Antibody Recognition of a Lachnospiraceae GTP-Binding Protein

The target was a GTP-binding protein from Lachnospiraceae, studied as the segment below, which may be a single domain of the whole protein. The binder was an antibody Fv, a heavy-chain variable domain paired with a light-chain variable domain. Everything said here about structure and binding is a reasonable guess from a structure prediction model; none of it was measured.

Target sequence: DEVFTSWGRETIKKYTREGLEKMLEALSASEDYSIILRAKGMLPAEDGTWIYFDMVPEETEIREGAPEYTGRLCVIGSKLKEDKLAELFGLA

Starting design, heavy chain then light chain: VH: EVQLVQSGAEVKKPGASVKVSCKASGFSFLVYKIHWVRQRPGQGLEWIGWIRPYDRETMFDPKFQGKARITVDASISTAYLELSRLRSDDTAVYYCSRLSAGYWGQGTLVTVSS VL: AVVMTQTPLSLPVTLGQPASISCKSSQSLIYLLGRNRLNWFQQRPGQSPKRLIYLASNRSSGVPDRFSGSGSGTDFTLKISRVEAEDLGVYYCWQNAGKPGTFGQGTKLEIK

Backbone model:
Amino acid sequence: DEVFTSWGRETIKKYTREGLEKMLEALSASEDYSIILRAKGMLPAEDGTWIYFDMVPEETEIREGAPEYTGRLCVIGSKLKEDKLAELFGLA
Amino acid sequence: EVQLVQSGAEVKKPGASVKVSCKASGFSFLVYKIHWVRQRPGQGLEWIGWIRPYDRETMFDPKFQGKARITVDASISTAYLELSRLRSDDTAVYYCSRLSAGYWGQGTLVTVSS
Amino acid sequence: AVVMTQTPLSLPVTLGQPASISCKSSQSLIYLLGRNRLNWFQQRPGQSPKRLIYLASNRSSGVPDRFSGSGSGTDFTLKISRVEAEDLGVYYCWQNAGKPGTFGQGTKLEIK
Repeated sequence: DEVFTSWGRETIKKYTREGLEKMLEALSASEDYSIILRAKGMLPAEDGTWIYFDMVPEETEIREGAPEYTGRLCVIGSKLKEDKLAELFGLA
Repeated sequence: EVQLVQSGAEVKKPGASVKVSCKASGFSFLVYKIHWVRQRPGQGLEWIGWIRPYDRETMFDPKFQGKARITVDASISTAYLELSRLRSDDTAVYYCSRLSAGYWGQGTLVTVSS
Repeated sequence: AVVMTQTPLSLPVTLGQPASISCKSSQSLIYLLGRNRLNWFQQRPGQSPKRLIYLASNRSSGVPDRFSGSGSGTDFTLKISRVEAEDLGVYYCWQNAGKPGTFGQGTKLEIK
């Protein structure tokens, strides 16, 4: 019986496009993070732009988007390992 | 092991409908999109659409909108393709697939003839 | 939608000789981590398609090393170094960089 829950954070941490891409790849490929249904967010970039992402298994979209007041991200999945997720995104 | 097992061949008259099933095993059914692809005799692969079982979101090639309907029954890990108002040029093998991962069902022949 | 163009559509071959199939896309297929989201499928007569190559150049498990994929951006090639009888069939490229994923028309590999 599959139960999906969410994990979410707000952050002022800035990211690079390449760094975020690696984080999302690791999230989708590694058994360390449980079964991931979706990850989405809008995060400030070190270059002053804002990175919007929406990841589902086998399909990830990353684009530039409008500035927000704070960065936000959310991961939806089964048996989420919240300590590992925080570590992955540098929020531990 | 990932498996996609489809229902058997169908013979239909023009104007009828058909519903093909695709039973999945070996993976978390709710997580991955299931695609439907058709192949008419002697022709290439034509993408019909996909469904995401978790929230039942769908997407279709425009030529199949209003013609094809894709549904799921998650309790038995099964996706369905329903085609309505069949014509003879709908005669084809219909495949379900986890297309991005490269897993395919065995195909279901639907023959539409008078 | 991204248009995939395969050439040739029919490729007569001699067993033991090399074969090469081209696939061109109307848009770049480079996406996450600089990876080209281009796949090659093989369909033997009477069978379901099977994936040979993913991410332009990675062979799927169990695929012989005589198959290789190359290319980047919009131009991609599938090569068979020495054609064997079991390689006969139709080859399709498929991209999943754009929405929706789209197939090429197919290339039929057949004996001269």

Residues are numbered sequentially along each chain. The starting design had no dependable predicted placement on the target, so its contacts could not be described. It served as the first reference. Each candidate below was built from the reference of the moment, and its mutations were kept only if it became the new reference.

1. Introducing the heavy-chain mutation serine 100 to glutamate was predicted to raise binding to the target. Residue 100 lies in the third heavy-chain loop, CDR-H3. With the mutation, the model gave a usable placement, in which binder Glu100 packed against target Glu58. Two acids so close should repel each other, so the contacts do not readily explain the gain, and there was no earlier placement for comparison. The candidate became the reference, carrying heavy-chain Glu100.

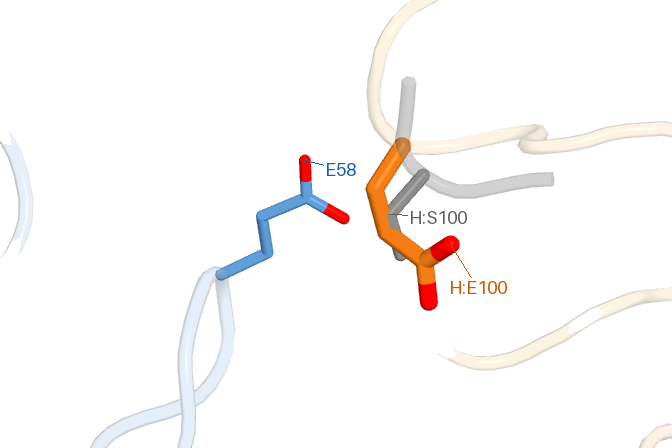
Heavy-chain serine 100 to glutamate beside target Glu58, with the old side chain in gray, the new one in orange and the target residue in blue. These views use one predicted model apiece and draw its polar contacts as dashes; the discussion ignores those that don't recur across predictions.

2. Think of the light-chain mutation tyrosine 31 to proline as a large predicted downgrade to binding. In the reference, Tyr31, in the first light-chain loop (CDR-L1), used its side chain to hydrogen-bond to the backbone of target Thr60. Proline's side chain has no polar group to replace that bond, which probably contributed to the loss. The candidate's own placement was unreliable, and the reference was retained.

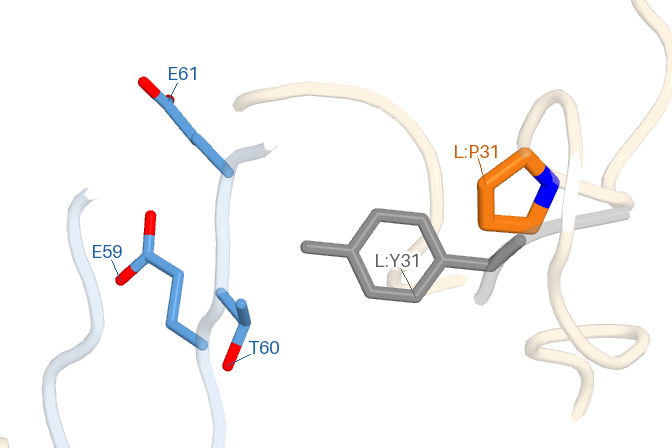
Light-chain tyrosine 31 to proline, laid onto the earlier design's pose, near target Thr60, Glu59 and Glu61.

3. Consider the heavy-chain mutation tyrosine 54 to lysine, which was predicted to worsen binding. Tyr54, in CDR-H2, had rested against target Leu37. Lysine exchanges an aromatic ring for a flexible, charged chain, a poorer partner for a greasy leucine, and this may account for the decline. No trustworthy placement of the new side chain emerged. The reference kept Tyr54.

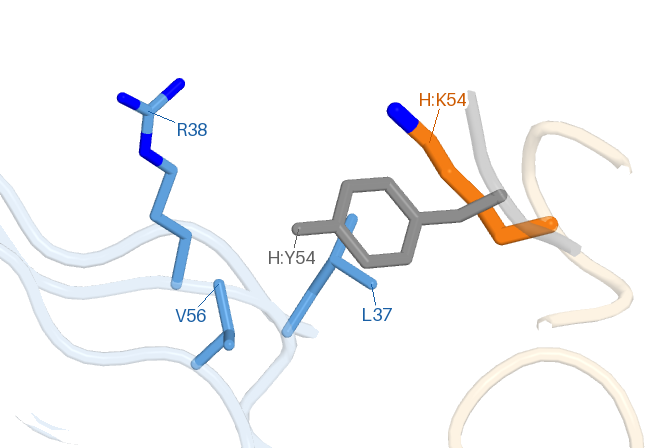
Heavy-chain tyrosine 54 to lysine near target Leu37, Arg38 and Val56.

4. Introducing heavy-chain tyrosine 54 to leucine together with light-chain tyrosine 31 to phenylalanine was predicted to lower binding to the target severely. The first mutation replaced the ring lying on target Leu37 with a smaller, still hydrophobic side chain. The second kept a ring but removed the hydroxyl, and with it any means for the side chain to hydrogen-bond to the backbone of target Thr60. That lost polarity may have mattered, but the pair cannot be separated, and the candidate had no reliable placement. The reference was unchanged.

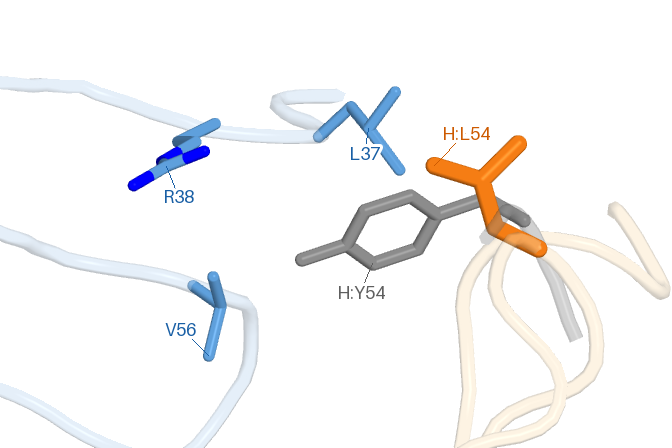
Heavy-chain tyrosine 54 to leucine near target Leu37, Arg38 and Val56.

5. Think of heavy-chain tyrosine 32 to phenylalanine, combined with light-chain tyrosine 31 to leucine, as a large predicted downgrade to binding. Heavy-chain Tyr32, in CDR-H1, had packed on target Pro57 and Glu58, while light-chain Tyr31 held the backbone of target Thr60 by a hydrogen bond. Both mutations removed a hydroxyl, and leucine also removed a ring. Reduced polarity is a plausible cause, though neither mutation can be blamed alone and the new contacts were not resolved. The reference stood.

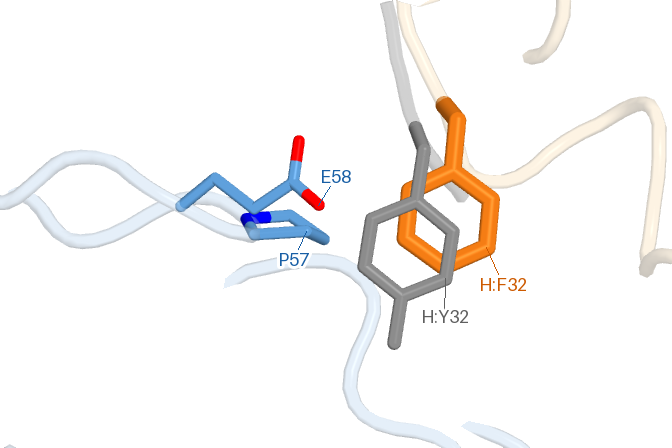
Heavy-chain tyrosine 32 to phenylalanine near target Pro57 and Glu58.

6. Consider three heavy-chain mutations together, tyrosine 32 to phenylalanine, tyrosine 54 to phenylalanine and glutamate 100 to glycine, which were predicted to worsen binding greatly. In the reference, Tyr32 covered target Pro57 and Glu58, Tyr54 covered target Leu37, and Glu100 lay against target Glu58. Glycine has no side chain with which to continue that last contact, a possible part of the loss. The rings at 32 and 54 were preserved without their hydroxyls, but the shares of the three mutations remain unknown. The reference was retained.

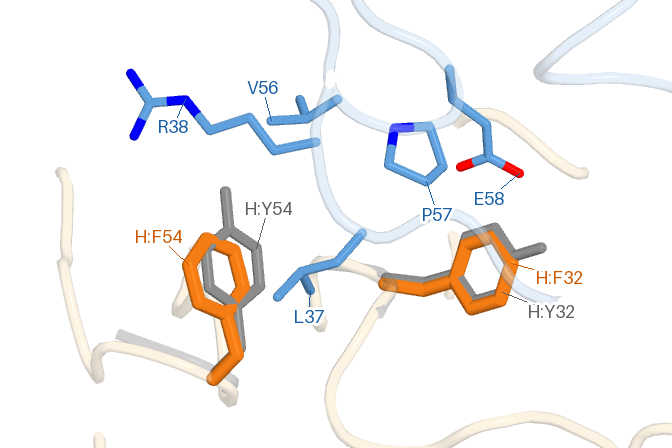
Heavy-chain tyrosine 32 to phenylalanine and tyrosine 54 to phenylalanine, laid onto the earlier design's pose, near target Leu37, Arg38, Val56, Pro57 and Glu58.

7. Introducing light-chain arginine 37 to lysine with light-chain alanine 97 to leucine was predicted to raise binding to the target. Residue 37, in CDR-L1, hydrogen-bonded through its side chain to the backbone of target Glu58 both before and after, as two basic, polar side chains plausibly could. Residue 97, in CDR-L3, had no lasting contact in either form. Elsewhere, light-chain Tyr31 gained packing on target Thr60, while light-chain Leu33 lost packing on target Glu25. These shifts do not clearly explain the gain or divide it between the mutations. Light-chain Lys37 and Leu97 joined heavy-chain Glu100 in the new reference.

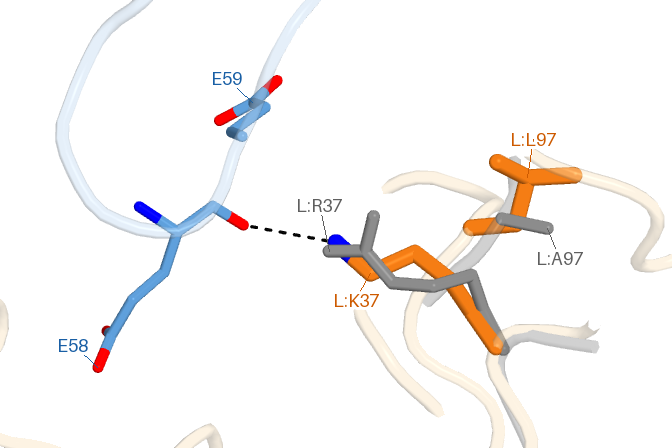
Light-chain arginine 37 to lysine and alanine 97 to leucine near target Glu58 and Glu59.

8. Think of heavy-chain arginine 98 to glutamate, heavy-chain glutamate 100 to aspartate and light-chain arginine 35 to tryptophan as, together, a large predicted downgrade to binding. Heavy-chain Arg98 had formed a salt bridge with target Glu58, and light-chain Arg35 one with target Glu25. The mutations reversed the first charge and removed the second, so lost attraction to acidic residues is a likely reason. Aspartate at 100 preserved the negative charge, and its separate effect could not be read. The candidate lacked a dependable placement and did not displace the reference.

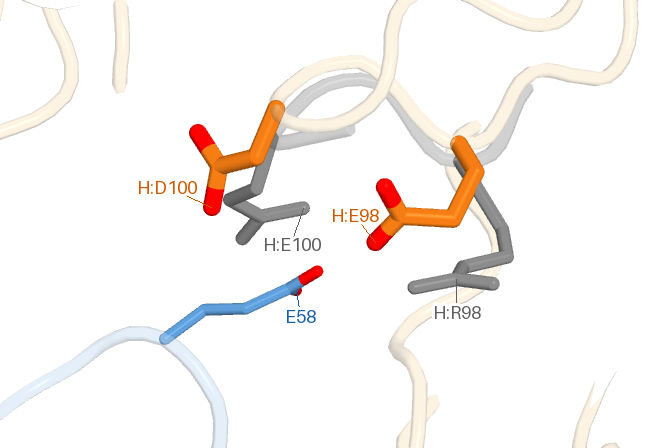
Heavy-chain arginine 98 to glutamate and glutamate 100 to aspartate, laid onto the earlier design's pose, near target Glu58.

9. Consider the heavy-chain mutation aspartate 55 to phenylalanine, which was predicted to improve binding. Asp55, in CDR-H2, had made no steady contact with the target; Phe55 packed on target Leu37. Exchanging a charge for a hydrophobic ring probably suited that leucine. Nearby, heavy-chain Val31 gained packing on target Ile35, and heavy-chain Arg52 gained packing on target Val56 and a salt bridge with target Glu59. Heavy-chain Phe55 was carried forward in the new reference.

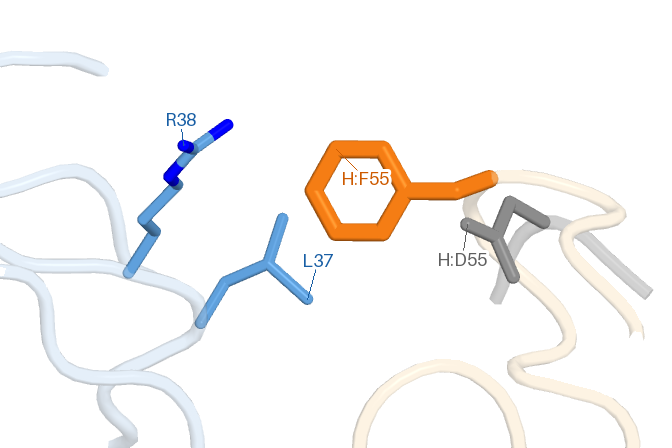
Heavy-chain aspartate 55 to phenylalanine near target Leu37 and Arg38.

10. Introducing heavy-chain valine 31 to isoleucine, light-chain lysine 37 to arginine and light-chain lysine 99 to glycine was predicted to lower binding to the target severely. Ile31 kept Val31's packing on target Phe4, Ile35 and Pro57 and added Leu37. Arg37, however, made only faint contact with target Glu58 and Thr60, without the former hydrogen bond to the Glu58 backbone. Lys99 had packed on target Glu59 and formed salt bridges with target Glu59 and Glu61; Gly99 left only a slight touch on Glu59. Light-chain Tyr31 also lost a hydrogen bond to target Thr60. Loss of the charge at 99 is a reasonable suspect, not an isolated cause. The reference was kept.

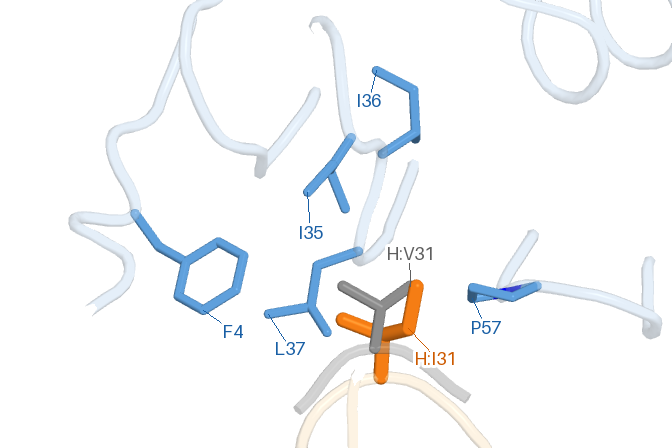
Heavy-chain valine 31 to isoleucine near target Phe4, Ile35, Ile36, Leu37 and Pro57.

11. Think of the heavy-chain mutation alanine 101 to lysine as a neutral change for predicted binding. Residue 101, in CDR-H3, made only marginal contact with target Glu58 as alanine, and the same was true as lysine. Although the new positive charge might have been expected to attract the acid, no salt bridge appeared, consistent with the flat result. The reference retained Ala101.

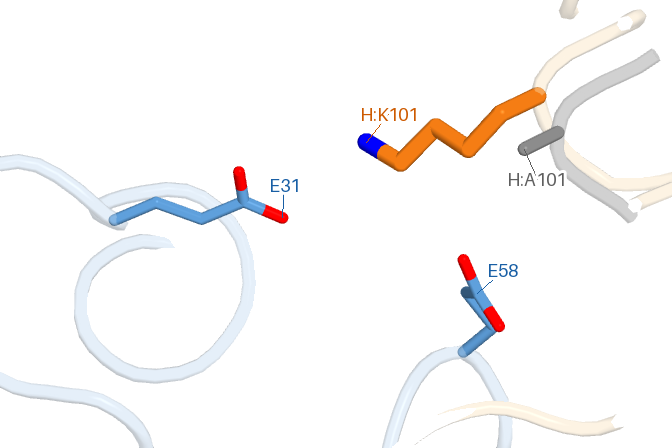
Heavy-chain alanine 101 to lysine near target Glu31 and Glu58.

12. Consider heavy-chain leucine 30 to alanine, heavy-chain glutamate 100 to aspartate and light-chain lysine 37 to histidine, which together were predicted to improve binding. Ala30, in CDR-H1, still packed on target Phe4, and Asp100 still lay against target Glu58 despite their like charges. His37 lost the hydrogen bond to the Glu58 backbone. In compensation, perhaps, the backbone of heavy-chain Lys33 hydrogen-bonded to target Glu58, and the side chain of heavy-chain Arg52 to the backbone of target Pro57. Light-chain Tyr31 exchanged its contacts with target Thr60 for a hydrogen bond to the backbone of target Ile62. The gain belongs to the group. The new reference carried heavy-chain Ala30, Phe55 and Asp100 with light-chain His37 and Leu97.

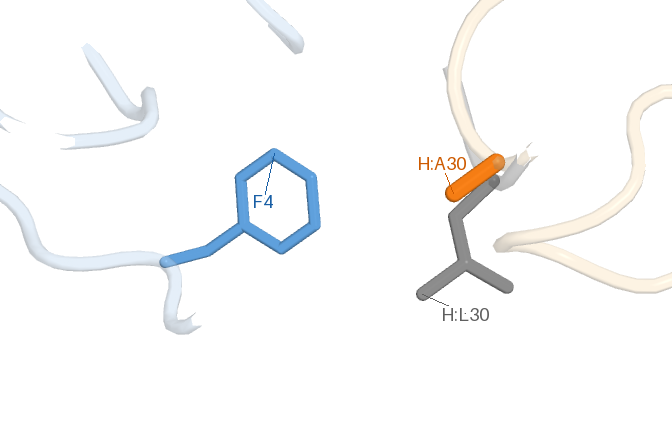
Heavy-chain leucine 30 to alanine near target Phe4.

13. Introducing heavy-chain tyrosine 32 to histidine, heavy-chain aspartate 100 to glutamate and light-chain tyrosine 31 to lysine was predicted to lower binding to the target. His32 exchanged packing on target Pro57 and Glu58 for a hydrogen bond to Glu58. Glu100 still packed on Glu58. Lys31 hydrogen-bonded to the backbone of target Thr60 and formed a salt bridge with target Glu61, in place of tyrosine's bond to the Ile62 backbone. Heavy-chain Val31 gained packing on target Leu37, but the backbone bond from heavy-chain Lys33 to Glu58 disappeared. The smaller ring at 32 may have covered the surface less well, yet the mixed contacts do not settle the matter. The reference was unchanged.

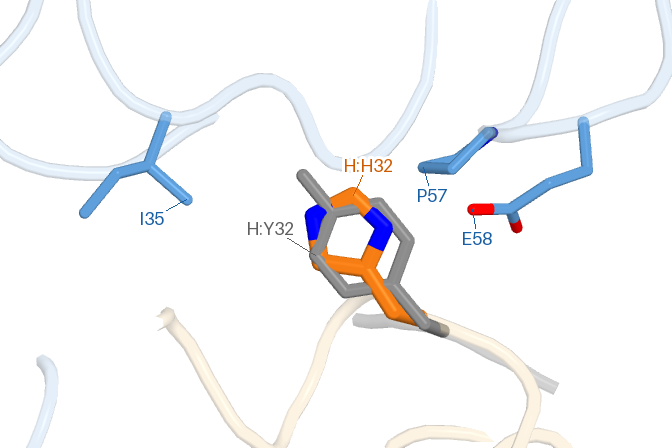
Heavy-chain tyrosine 32 to histidine near target Ile35, Pro57 and Glu58.

14. Think of heavy-chain serine 28 to threonine, light-chain tyrosine 31 to serine and light-chain lysine 99 to glutamate as, together, a large predicted downgrade to binding. Heavy-chain Ser28 had hydrogen-bonded to target Glu2 and packed on target Ile35; light-chain Tyr31 had held the backbone of target Ile62; light-chain Lys99 had formed a salt bridge with target Glu59. Reversing the charge at 99 would set acid against acid, a likely contributor. The new placement was too uncertain to apportion blame, and the reference was retained.

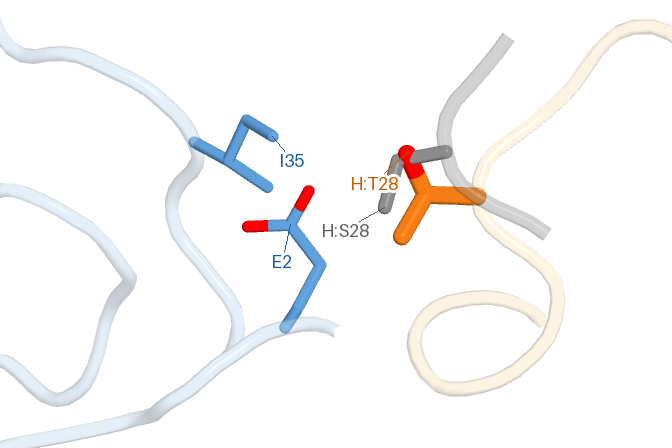
Heavy-chain serine 28 to threonine near target Glu2 and Ile35.

15. Consider heavy-chain arginine 52 to phenylalanine with heavy-chain aspartate 100 to arginine, which were predicted to worsen binding greatly. Phe52 packed on target Leu37 and Val56 but gave up Arg52's salt bridge with target Glu59 and its hydrogen bond to the Pro57 backbone. Arg100 hydrogen-bonded to the backbone of target Glu58 and packed on Glu58 and Glu59. Heavy-chain Lys33 gained packing and a salt bridge with Glu59 but lost its backbone bond to Glu58, and light-chain Lys99 lost its salt bridge with Glu59. The lost polar contacts of Arg52 may have outweighed the added hydrophobic ones, though the two mutations were not separated. The reference was kept.

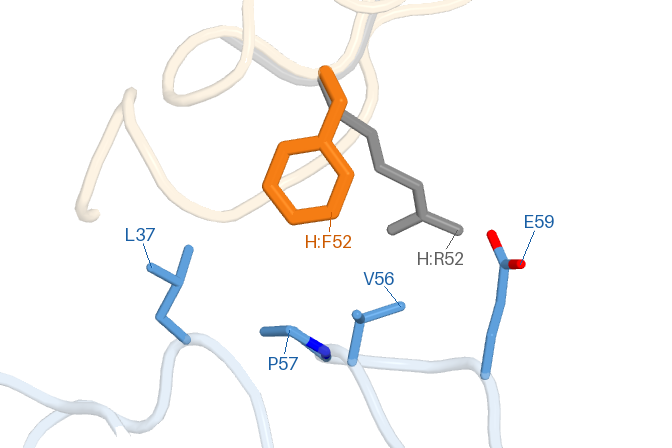
Heavy-chain arginine 52 to phenylalanine near target Leu37, Val56, Pro57 and Glu59.

The best design overall was therefore the candidate of paragraph 12, predicted to bind far better than the starting design and given a confident modelled interface.

Final design, heavy chain then light chain: VH: EVQLVQSGAEVKKPGASVKVSCKASGFSFAVYKIHWVRQRPGQGLEWIGWIRPYFRETMFDPKFQGKARITVDASISTAYLELSRLRSDDTAVYYCSRLDAGYWGQGTLVTVSS VL: AVVMTQTPLSLPVTLGQPASISCKSSQSLIYLLGRNHLNWFQQRPGQSPKRLIYLASNRSSGVPDRFSGSGSGTDFTLKISRVEAEDLGVYYCWQNLGKPGTFGQGTKLEIK

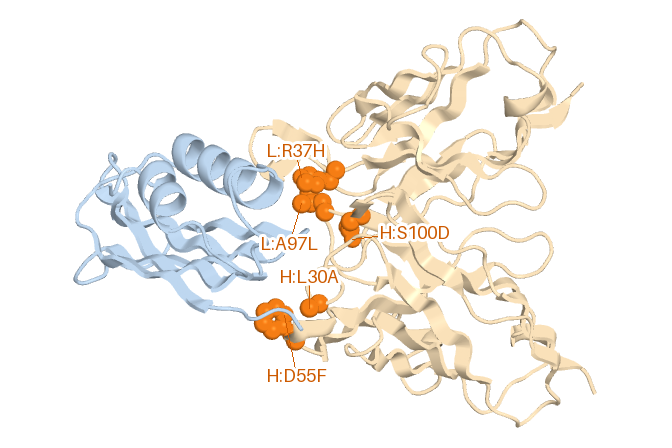
The whole final complex, with the target in pale blue, the binder in pale orange and the side chains that differ from the start as orange spheres.

What this target wants from a binder, as far as the predictions show, is hydrophobic cover joined to well-placed positive charge. On the heavy chain, the predictions favor aromatic residues at 54 and 55 over target Leu37; phenylalanine at 55 helped on its own, and lysine at 54 hurt on its own. Tyrosine is the safer choice at 32, against target Pro57 and Glu58, although its replacements were tried only in company. Small residues at 30 and 31 sufficed to pack on target Phe4.

The acidic residues of the target favor arginine at heavy-chain 52 and 98 and light-chain 35, and lysine at light-chain 99. Every candidate that removed one of these charges fared much worse, always alongside other mutations. Added charge is not useful everywhere, as lysine at heavy-chain 101 showed.

Light-chain Tyr31 deserves the most protection. Proline there was harmful by itself, and phenylalanine, leucine, lysine and serine all appeared in losing combinations. Light-chain 37 was more permissive, with lysine and histidine both present in improved groups. Heavy-chain 100 remains a puzzle: an acid was favored there despite neighboring target Glu58, and the contacts do not explain why.